# Mutating an antibody against a ribosome hibernation-promoting factor

The target was a ribosome hibernation-promoting factor of the HPF/YfiA family, from Betaproteobacteria, and the starting design was an antibody Fv modelled against its helical face.

Target sequence: MMQLDIQTNGFSITEGIRHYTTQRMQFALDRNDGQIIHARVSLADINGPRGGIDKRCQINLALVGQNNIVIEDTEADLYVAIDRASGRCERTLVRRLERLRQHSHDSATIKLADEE

Starting heavy and light chains: VH: DVQLQESGPSLVKPSQTLSLTCSVTGDSVTRGFWSWIRKFPGNRLEYMGYVEYDGTAFYNPSLKSRISITRDTSKNQYYLDLNSVTTEDTATYYCANGPLRYWGQGTLVTVSA VL: DIVLTQSPATLSVTPGNSVSLSCRASQSINIALHWYQQKSHESPRLLIKYASTRLSGIPSRFRGRGRGTRFRLSINSVETEDFGMYFCQQGREWHYTFGGGTKLEIK

In silico complex, binder last:
């Protein structure tokens, strides 16, 4: 895996949070990490000590030769925010790479048709 | 495509150290996590531990005084050492990547006098 | 330790029928539950990660659901290649643990 940077704002990161976030992101990016320059996960407690839906997970993937993927999810439970943001990040990455594969395939198909 | 393969002895005597090697191709042991899992007779699986990309290792508490997981980045291998084995350590040992998507074939290690 | 209890221990089914396998956690693991298949003389194969996300190449007849402490793996219209052992594993809290397994066998 390329460099994974985990930052927190509004609370101190615990070993449990760091461990879970690292594992969750490893799981999400594993087969596609060759396309990723950097991954940054920003965890925040937006509203401080008074609860609610106030735990934010933001994921920023810098990709080789493409625009970044930026995903954000806010939940009452930080682990839920991490799970949902990571899942959407994985799905978005897979869809983008699949589209690029189809574009390359379509271009090759057009070339073959022209030659015939 | 990631491939993992375990190697080491199939028979170890009680009180000795069980030492296994996992050879990795298609990925680097300097990336992600690399795990050891064992399956006992009777189909019970145990997650033994893993080593992270920077060499930091995490161990199942039931094994922490006996287990060591290390790596050699120049050979793209990582290792399991389990000290002071007993017959209860008889199991099929697997190496796997951190997400447990890619597994080795597994190697049966029998601990017997 | 988070204990995962799988039931039933053995499930006999005629190919073409559908089945559902249960995994129950001793405490909430939210969605951090993974399902594996292990056929005779093979290594475990990851089928579903995070309760419901099927890995690429896994047939759509496999479906996972659940949250918290109760999880199920459904196999719609079982095929002959589906027989074997099925394990759940929690990934919420180190040290990770496995369920005792369900054997899916032909009836």
């Amino acid at each position: 895996m390329m460099q994974l940077d985990i930052q927190t704002n509004g609370f101190s990161i615990t070993e449990g949070i760091r461990h879970y976030t690292t594992q969750r992101m490893q799981f999400a990016l594993d087969r596609n990490d060759g396309q990723i320059i950097h991954a940054r996960v920003s965890l925040a407690d937006i509203n401080g000590p008074r609860g609610g839906i106030d735990k934010r997970c933001q994921i920023n993937l810098a990709l080789v030769g493409q625009n970044n993927i930026v995903i954000e999810d806010t939940e009452a439970d930080l682990y839920v925010a991490i799970d949902r943001a990571s899942g959407r990040c994985e799905r978005t990455l897979v869809r983008r790479l699949e589209r690029l594969r189809q574009h390359s395939h379509d271009s090759a198909t057009i070339k073959l048709a022209d030659e015939e | 495509d990631v491939q993992l393969q375990e190697s080491g002895p199939s028979l170890v005597k009680p009180s000795q150290t069980l030492s296994l090697t996992c050879s990795v191709t298609g990925d680097s042991v300097t990336r992600g996590f690399w795990s050891w899992i064992r399956k006992f007779p009777g189909n019970r699986l145990e997650y033994m531990g893993y080593v992270e990309y920077d060499g930091t290792a995490f161990y199942n508490p039931s094994l922490k005084s006996r287990i060591s997981i290390t790596r050699d980045t120049s050979k793209n291998q990582y290792y399991l050492d389990l000290n002071s084995v007993t017959t209860e350590d008889t199991a099929t040992y697997y190496c796997a990547n951190g997400p447990l998507r890619y597994w080795g074939q597994g190697t049966l290690v029998t601990v017997s006098a | 330790d988070i204990v995962l209890t799988q039931s039933p221990a053995t499930l006999s089914v005629t190919p073409g029928n559908s089945v559902s396998l249960s995994c129950r956690a001793s405490q909430s693991i939210n969605i951090a539950l993974h399902w594996y298949q292990q056929k005779s003389h093979e290594s475990p194969r990851l089928l579903i990660k995070y309760a419901s996300t099927r890995l690429s190449g896994i047939p759509s007849r496999f479906r996972g659901r659940g949250r918290g402490t109760r999880f199920r793996l459904s196999i719609n219209s079982v095929e002959t290649e589906d027989f074997g052992m099925y394990f759940c594993q929690q990934g919420r809290e180190w040290h990770y643990t496995f369920g005792g397994g369900t054997k899916l066998e032909i009836k």

Every structure here, and every verdict on whether binding rose, fell or held, came from computation rather than measurement. Numbering runs sequentially along each chain. Antibody residues are labelled heavy or light, and all others belong to the target.

In the starting model, the target's Phe27 was surrounded by heavy Pro99 and light His34, Leu46, Lys49 and Tyr50. Along the same helix, heavy Phe33 lay against Thr22 and Gln23, and heavy Phe58 against His19. Light Arg92 rested on the target's Tyr20 and Tyr79, while light Lys49 formed a salt bridge with Glu90. Heavy Arg101 sat close to a like charge, the target's Arg31.

## Trial 1: light Y50F

Light Y50F, in CDR-L2, left predicted binding about the same. The phenylalanine lay against the target's Arg24 and Phe27 just as the tyrosine had, which suggests that the hydroxyl contributed little. The starting design was retained.

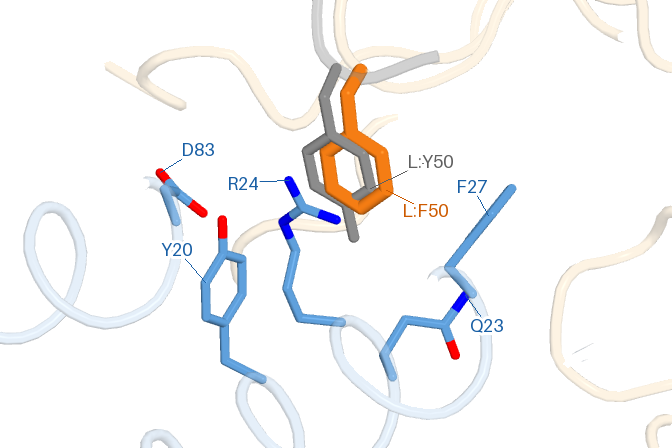
Light Y50F near the target's Tyr20, Gln23, Arg24, Phe27 and Asp83, with the old side chain gray, the new one orange and target residues blue. Each close-up shows one of several predicted models, with close polar atoms joined by dashes; a bond that most other predictions lack is treated as absent in the text.

## Trial 2: heavy G98E

With heavy G98E, the antibody was less likely to bind, by the model. The CDR-H3 glycine had only grazed the target's Gln23, and the variant could not be placed reliably on the target. A long, charged side chain may have crowded the interface or disturbed a loop shape that needed glycine. The mutation was dropped.

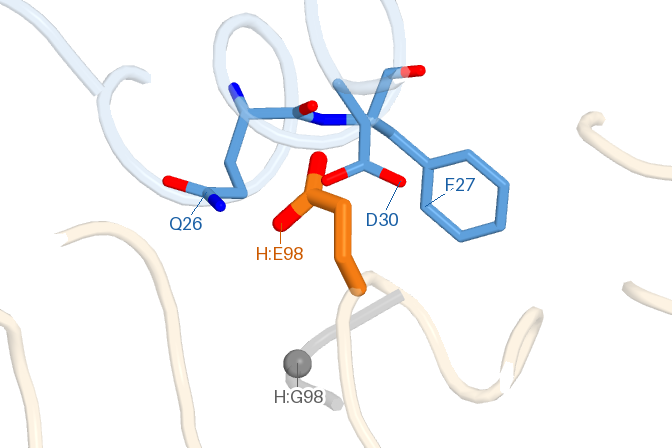
Heavy G98E, laid onto the earlier design's pose, near the target's Gln26, Phe27 and Asp30.

## Trial 3: light A32S and S56D

Light A32S and S56D together underperformed in silico. Light Ala32 in CDR-L1 had brushed the target's Tyr20, and light Ser56 in CDR-L2 had brushed its Arg31. An aspartate might have paired with that arginine, but the model found no dependable binding arrangement. Those faint original contacts did not explain the loss, and neither mutation was kept.

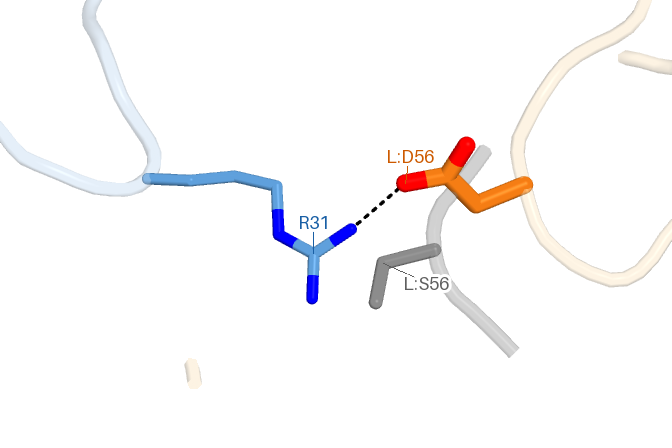
Light S56D beside the target's Arg31.

## Trial 4: heavy E52F and light G91A

Combining heavy E52F with light G91A gave a better predicted binder. In CDR-H2, the glutamate had scarcely reached the target's Arg18, whereas the phenylalanine lay across Arg18, His19 and Thr22. A flat ring can cover such neighboring side chains on a helix, and it stacks well with arginine and histidine.

In CDR-L3, the alanine kept the glycine's faint contact with the target's Tyr20 and also brushed Gln23. The ring made the more visible difference, though the gain belonged to the pair. This became the best design so far.

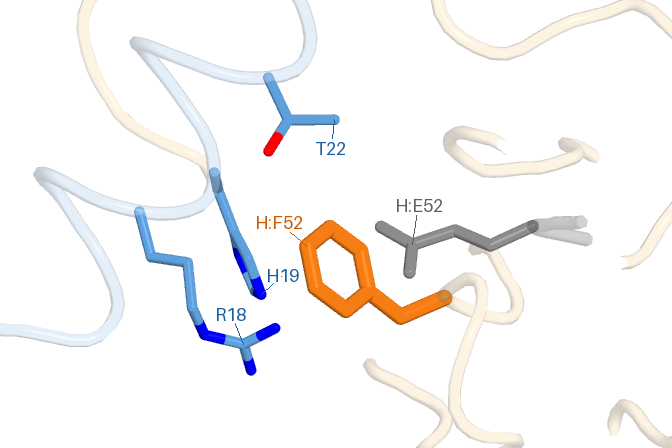
Heavy E52F with the target's Arg18, His19 and Thr22.

## Trial 5: heavy R101D and light W94D

Heavy R101D with light W94D came out far behind in the prediction. In the best design so far, heavy Arg101 of CDR-H3 lay against the target's Asp30 and Arg31 and formed a salt bridge with Asp30. Light Trp94 of CDR-L3 had no consistent contact.

The variant yielded no trustworthy complex. Reversing the heavy-chain charge may have traded repulsion from the target's Arg31 for repulsion from Asp30, at the cost of the salt bridge, but the light-chain aspartate could also have hurt. Both were discarded.

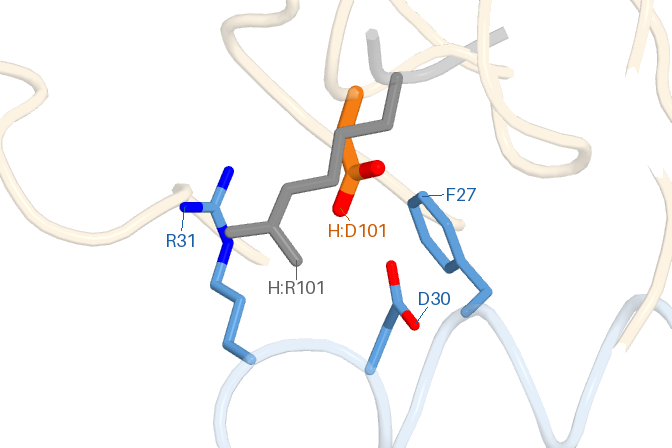
Heavy R101D near the target's Phe27, Asp30 and Arg31.

## Trial 6: light A32G and W94Q

The design with light A32G and W94Q outperformed the best design so far by a wide margin in silico. Light Ala32 had by now settled against the target's Tyr20, a contact that glycine gave up. Light Gln94, unlike the tryptophan, lay against the target's Gly16 and His19. A slim, flexible side chain may fit better where glycine exposes the helix backbone.

The heavy chain's contacts shifted too. Heavy Asp54 gained a salt bridge with the target's Arg18, and heavy Arg31 a hydrogen bond to the backbone of Met1. Heavy Phe33 reached His19, while heavy Phe58 left it and heavy Tyr50 lost its hydrogen bond to it. The gain may reflect this wider resettling, and both mutations were carried forward.

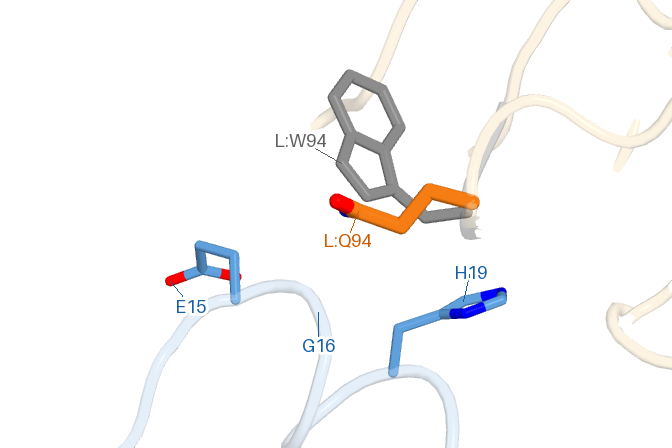
Light W94Q with the target's Glu15, Gly16 and His19.

## Trial 7: heavy F33I and light Q94F

Heavy F33I plus light Q94F made a much poorer predicted binder. In CDR-H1, isoleucine kept the ring's contacts with the target's His19 and Thr22 but lost Gln23. The light-chain phenylalanine left the target's Gly16 and His19 and only skimmed Glu15, so like tryptophan it failed to settle there. Either loss could have mattered, and the pair was set aside.

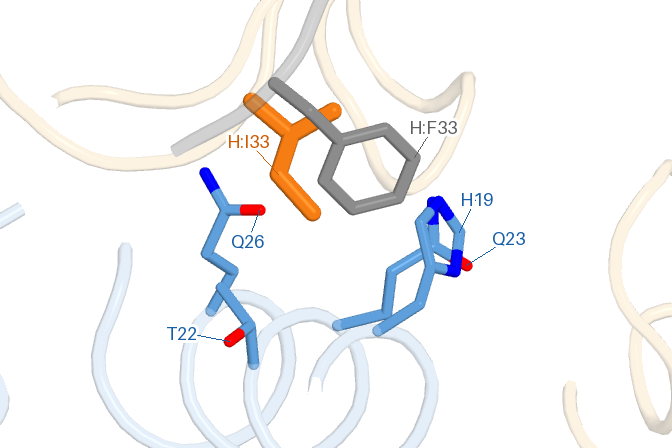
Heavy F33I near the target's His19, Thr22, Gln23 and Gln26.

## Trial 8: heavy R31K and T56S

After heavy R31K and T56S, the design was far less likely to bind, by the model. Lysine in CDR-H1 still touched the target's Met1 but lacked the arginine's hydrogen bond to its backbone. Serine in CDR-H2 grazed the target's Arg18 as threonine had, while nearby heavy Tyr53 lost a hydrogen bond to that residue. These modest shifts did not readily explain so large a drop. Neither mutation was retained.

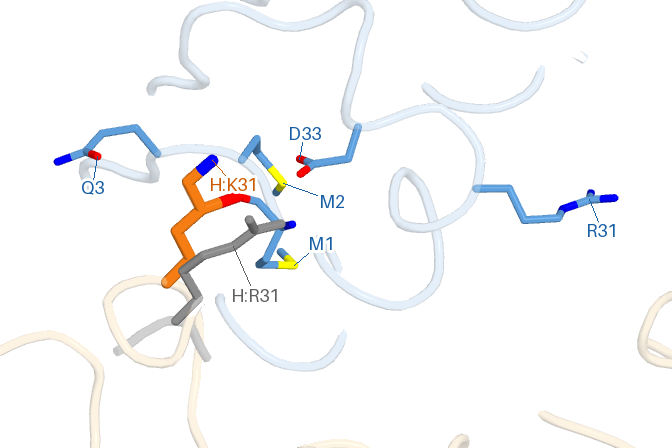
Heavy R31K near the target's Met1, Met2, Gln3, Arg31 and Asp33.

## Trial 9: heavy F58Y

Heavy F58Y came out ahead in the prediction. Neither the old ring nor the new one made lasting contact with the target, so any effect of the added hydroxyl in CDR-H2 was probably indirect.

Elsewhere, the backbone of heavy Phe33 gained a hydrogen bond with the target's Gln26. However, heavy Tyr53 lost its bond to Arg18, and heavy Asp27 and Arg101 approached like charges at the target's Asp33 and Arg31. These mixed contacts gave no clear reason for the gain. The variant became the best design so far.

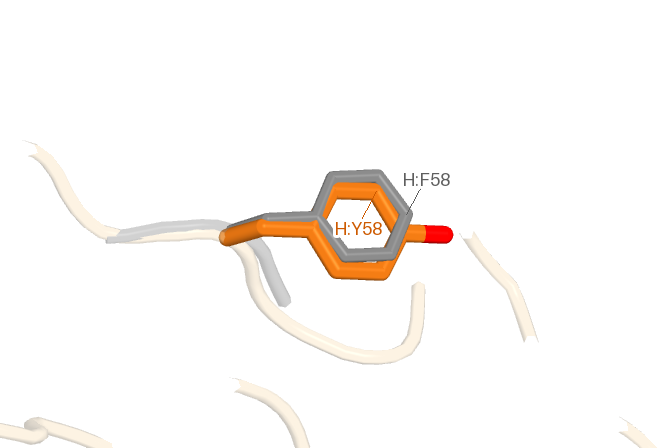
Heavy F58Y, with no target residue close enough to be drawn.

## Trial 10: heavy F33Y

Heavy F33Y performed about equally in silico. Tyrosine preserved the ring's contacts with the target's His19, Thr22 and Gln23 and the backbone hydrogen bond with Gln26. It also packed against Gln26 and hydrogen-bonded to His19, while heavy Tyr50 lost its bond to the target's Glu15. Either ring seemed to serve, and phenylalanine stayed.

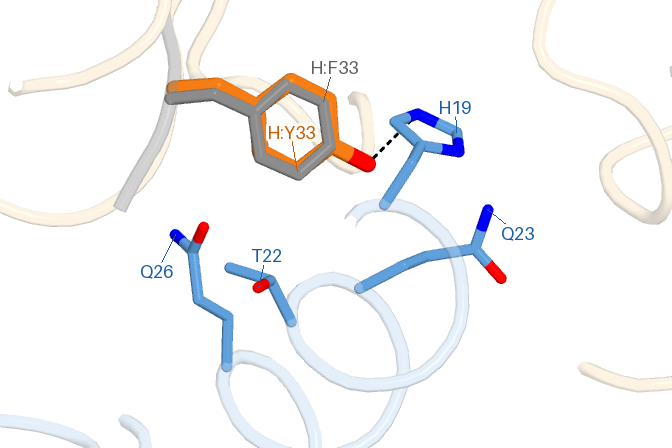
Heavy F33Y with the target's His19, Thr22, Gln23 and Gln26.

## Trial 11: light Y96E

The model judged light Y96E, in CDR-L3, about as likely to bind as the best design so far. Glutamate kept the tyrosine's hydrogen bond and packing with the target's His19 but lost its bond to Gln23. Heavy Arg101 and light His34 also slipped off the target's Phe27, while light Tyr50 reached Tyr20. A polar partner for His19 may have mattered more here than a ring. The tyrosine was kept.

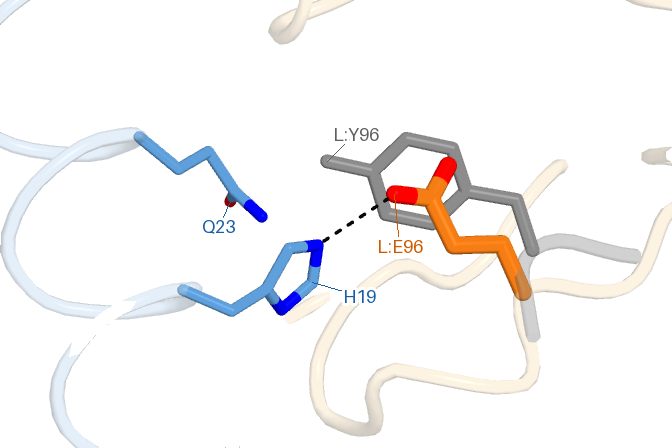
Light Y96E with the target's His19 and Gln23.

## Trial 12: heavy F33Q and Y102F

Together, heavy F33Q and Y102F underperformed badly in silico. Glutamine formed hydrogen bonds with the target's His19 and Gln23, but the ring's packing and the backbone bond with Gln26 disappeared. In CDR-H3, heavy Tyr102 had lain against the target's Asp30 and hydrogen-bonded to it, whereas phenylalanine, lacking the hydroxyl, hardly reached it. The new polar contacts evidently did not offset the combined losses, and both mutations were dropped.

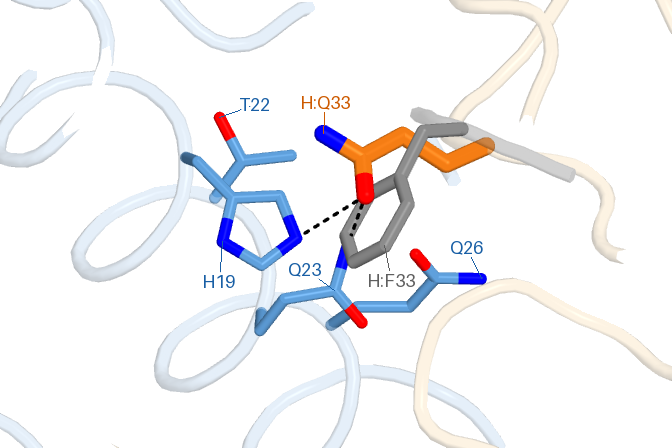
Heavy F33Q near the target's His19, Thr22, Gln23 and Gln26.

## Trial 13: heavy F52L

Heavy F52L produced a far poorer predicted binder. Leucine touched only the target's His19, where phenylalanine had also covered Arg18 and Thr22. Farther away, the hydrogen bonds from heavy Tyr50 to Glu15 and from heavy Tyr102 to Asp30 were lost, although light Arg92 gained a salt bridge with Asp77.

This single mutation isolated the value of heavy Phe52, which stayed. Hydrophobicity alone seemed insufficient, and since glutamate had also failed to span this patch, the ring's breadth probably mattered.

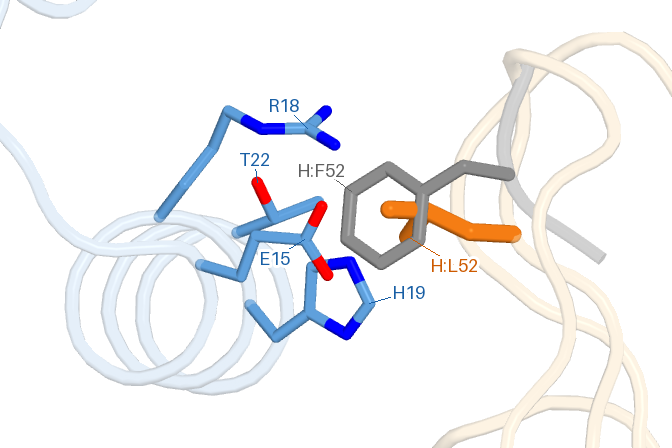
Heavy F52L near the target's Glu15, Arg18, His19 and Thr22.

## Trial 14: heavy F33G and Y50F

Heavy F33G with heavy Y50F fell behind in the prediction. Glycine kept the backbone hydrogen bond with the target's Gln26 but had no side chain to cover His19, Thr22 and Gln23. Heavy Phe50 in CDR-H2 still lay against His19 but could not hydrogen-bond to Glu15.

That bond had also vanished in trials 10 and 11 without a net penalty, which hints that the missing ring mattered more, though the two mutations were not separated. Neither was carried forward.

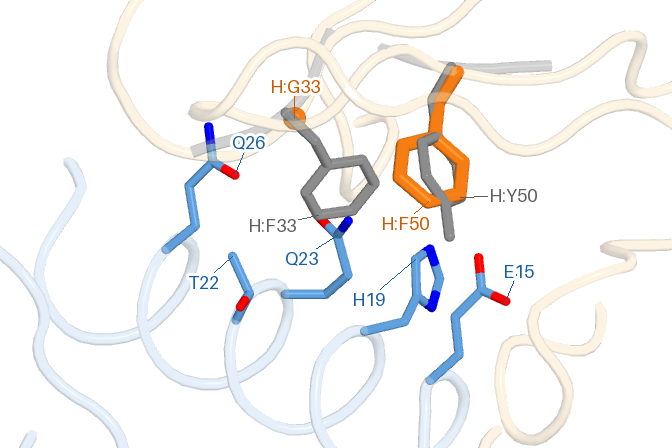
Heavy F33G and Y50F near the target's Glu15, His19, Thr22, Gln23 and Gln26.

## Trial 15: heavy P99G and light S56G

With heavy P99G and light S56G, the antibody was much less likely to bind, by the model. The CDR-H3 proline had nestled against the target's Gln23, Gln26 and Phe27, while the serine had no persistent contact. The variant's placement was too uncertain to interpret. Losing the proline's surface and rigidity was a plausible cause, though the second glycine could have contributed. Both were discarded.

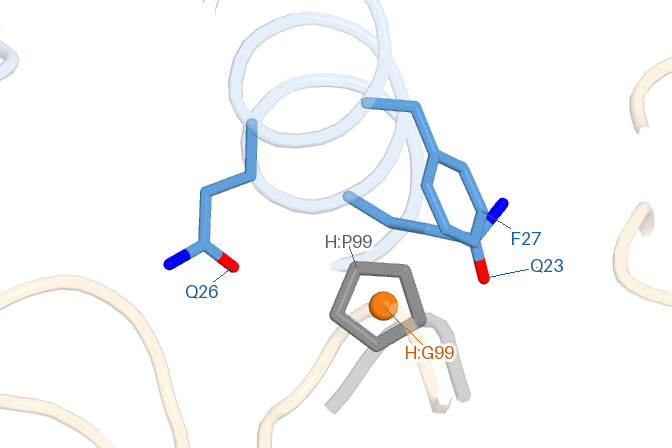
Heavy P99G near the target's Gln23, Gln26 and Phe27.

## The final design

The best design overall came from trial 9 and carried heavy E52F and F58Y with light A32G, G91A and W94Q. It was a far better predicted binder than the starting design, and its interface was modelled with confidence.

Final heavy and light chains: VH: DVQLQESGPSLVKPSQTLSLTCSVTGDSVTRGFWSWIRKFPGNRLEYMGYVFYDGTAYYNPSLKSRISITRDTSKNQYYLDLNSVTTEDTATYYCANGPLRYWGQGTLVTVSA VL: DIVLTQSPATLSVTPGNSVSLSCRASQSINIGLHWYQQKSHESPRLLIKYASTRLSGIPSRFRGRGRGTRFRLSINSVETEDFGMYFCQQAREQHYTFGGGTKLEIK

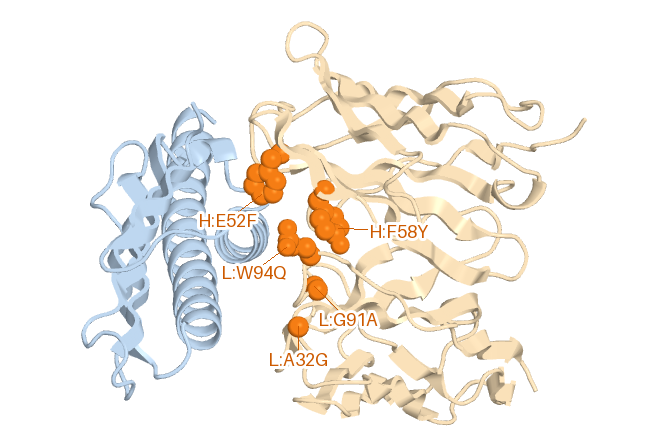
The whole final complex, with the target pale blue, the antibody pale orange and the side chains that differ from the start as orange spheres.

## What this target wants from a binder

The predictions favored aromatic cover along the target's helix from Arg18 to Phe27. The clearest case was phenylalanine at heavy 52, spanning Arg18, His19 and Thr22. Heavy 33 accepted phenylalanine or tyrosine, while its nonaromatic replacements, each paired with another mutation, all fared worse in the model. The target's Phe27 was enclosed by heavy Pro99 and light His34, Leu46, Lys49 and Tyr50, with phenylalanine also tolerated at light 50.

Around this core, the favored design placed polar partners. Light Gln94, introduced with light Gly32, lay over the target's Glu15, Gly16 and His19, and either tyrosine or glutamate at light 96 bonded to His19. Heavy Asp54 paired with Arg18, light Lys49 with Glu90, and heavy Arg101 and Tyr102 with Asp30. Tyrosine was preferred at heavy 58 despite making no steady contact.

The predictions argued most directly against leucine at heavy 52 and glutamate at heavy 98. Paired mutations also counselled caution over removing heavy Pro99, placing an acid at heavy 101, stripping the hydroxyl from heavy Tyr102, putting a bulky ring at light 94, or making even conservative swaps at heavy 31 and 56.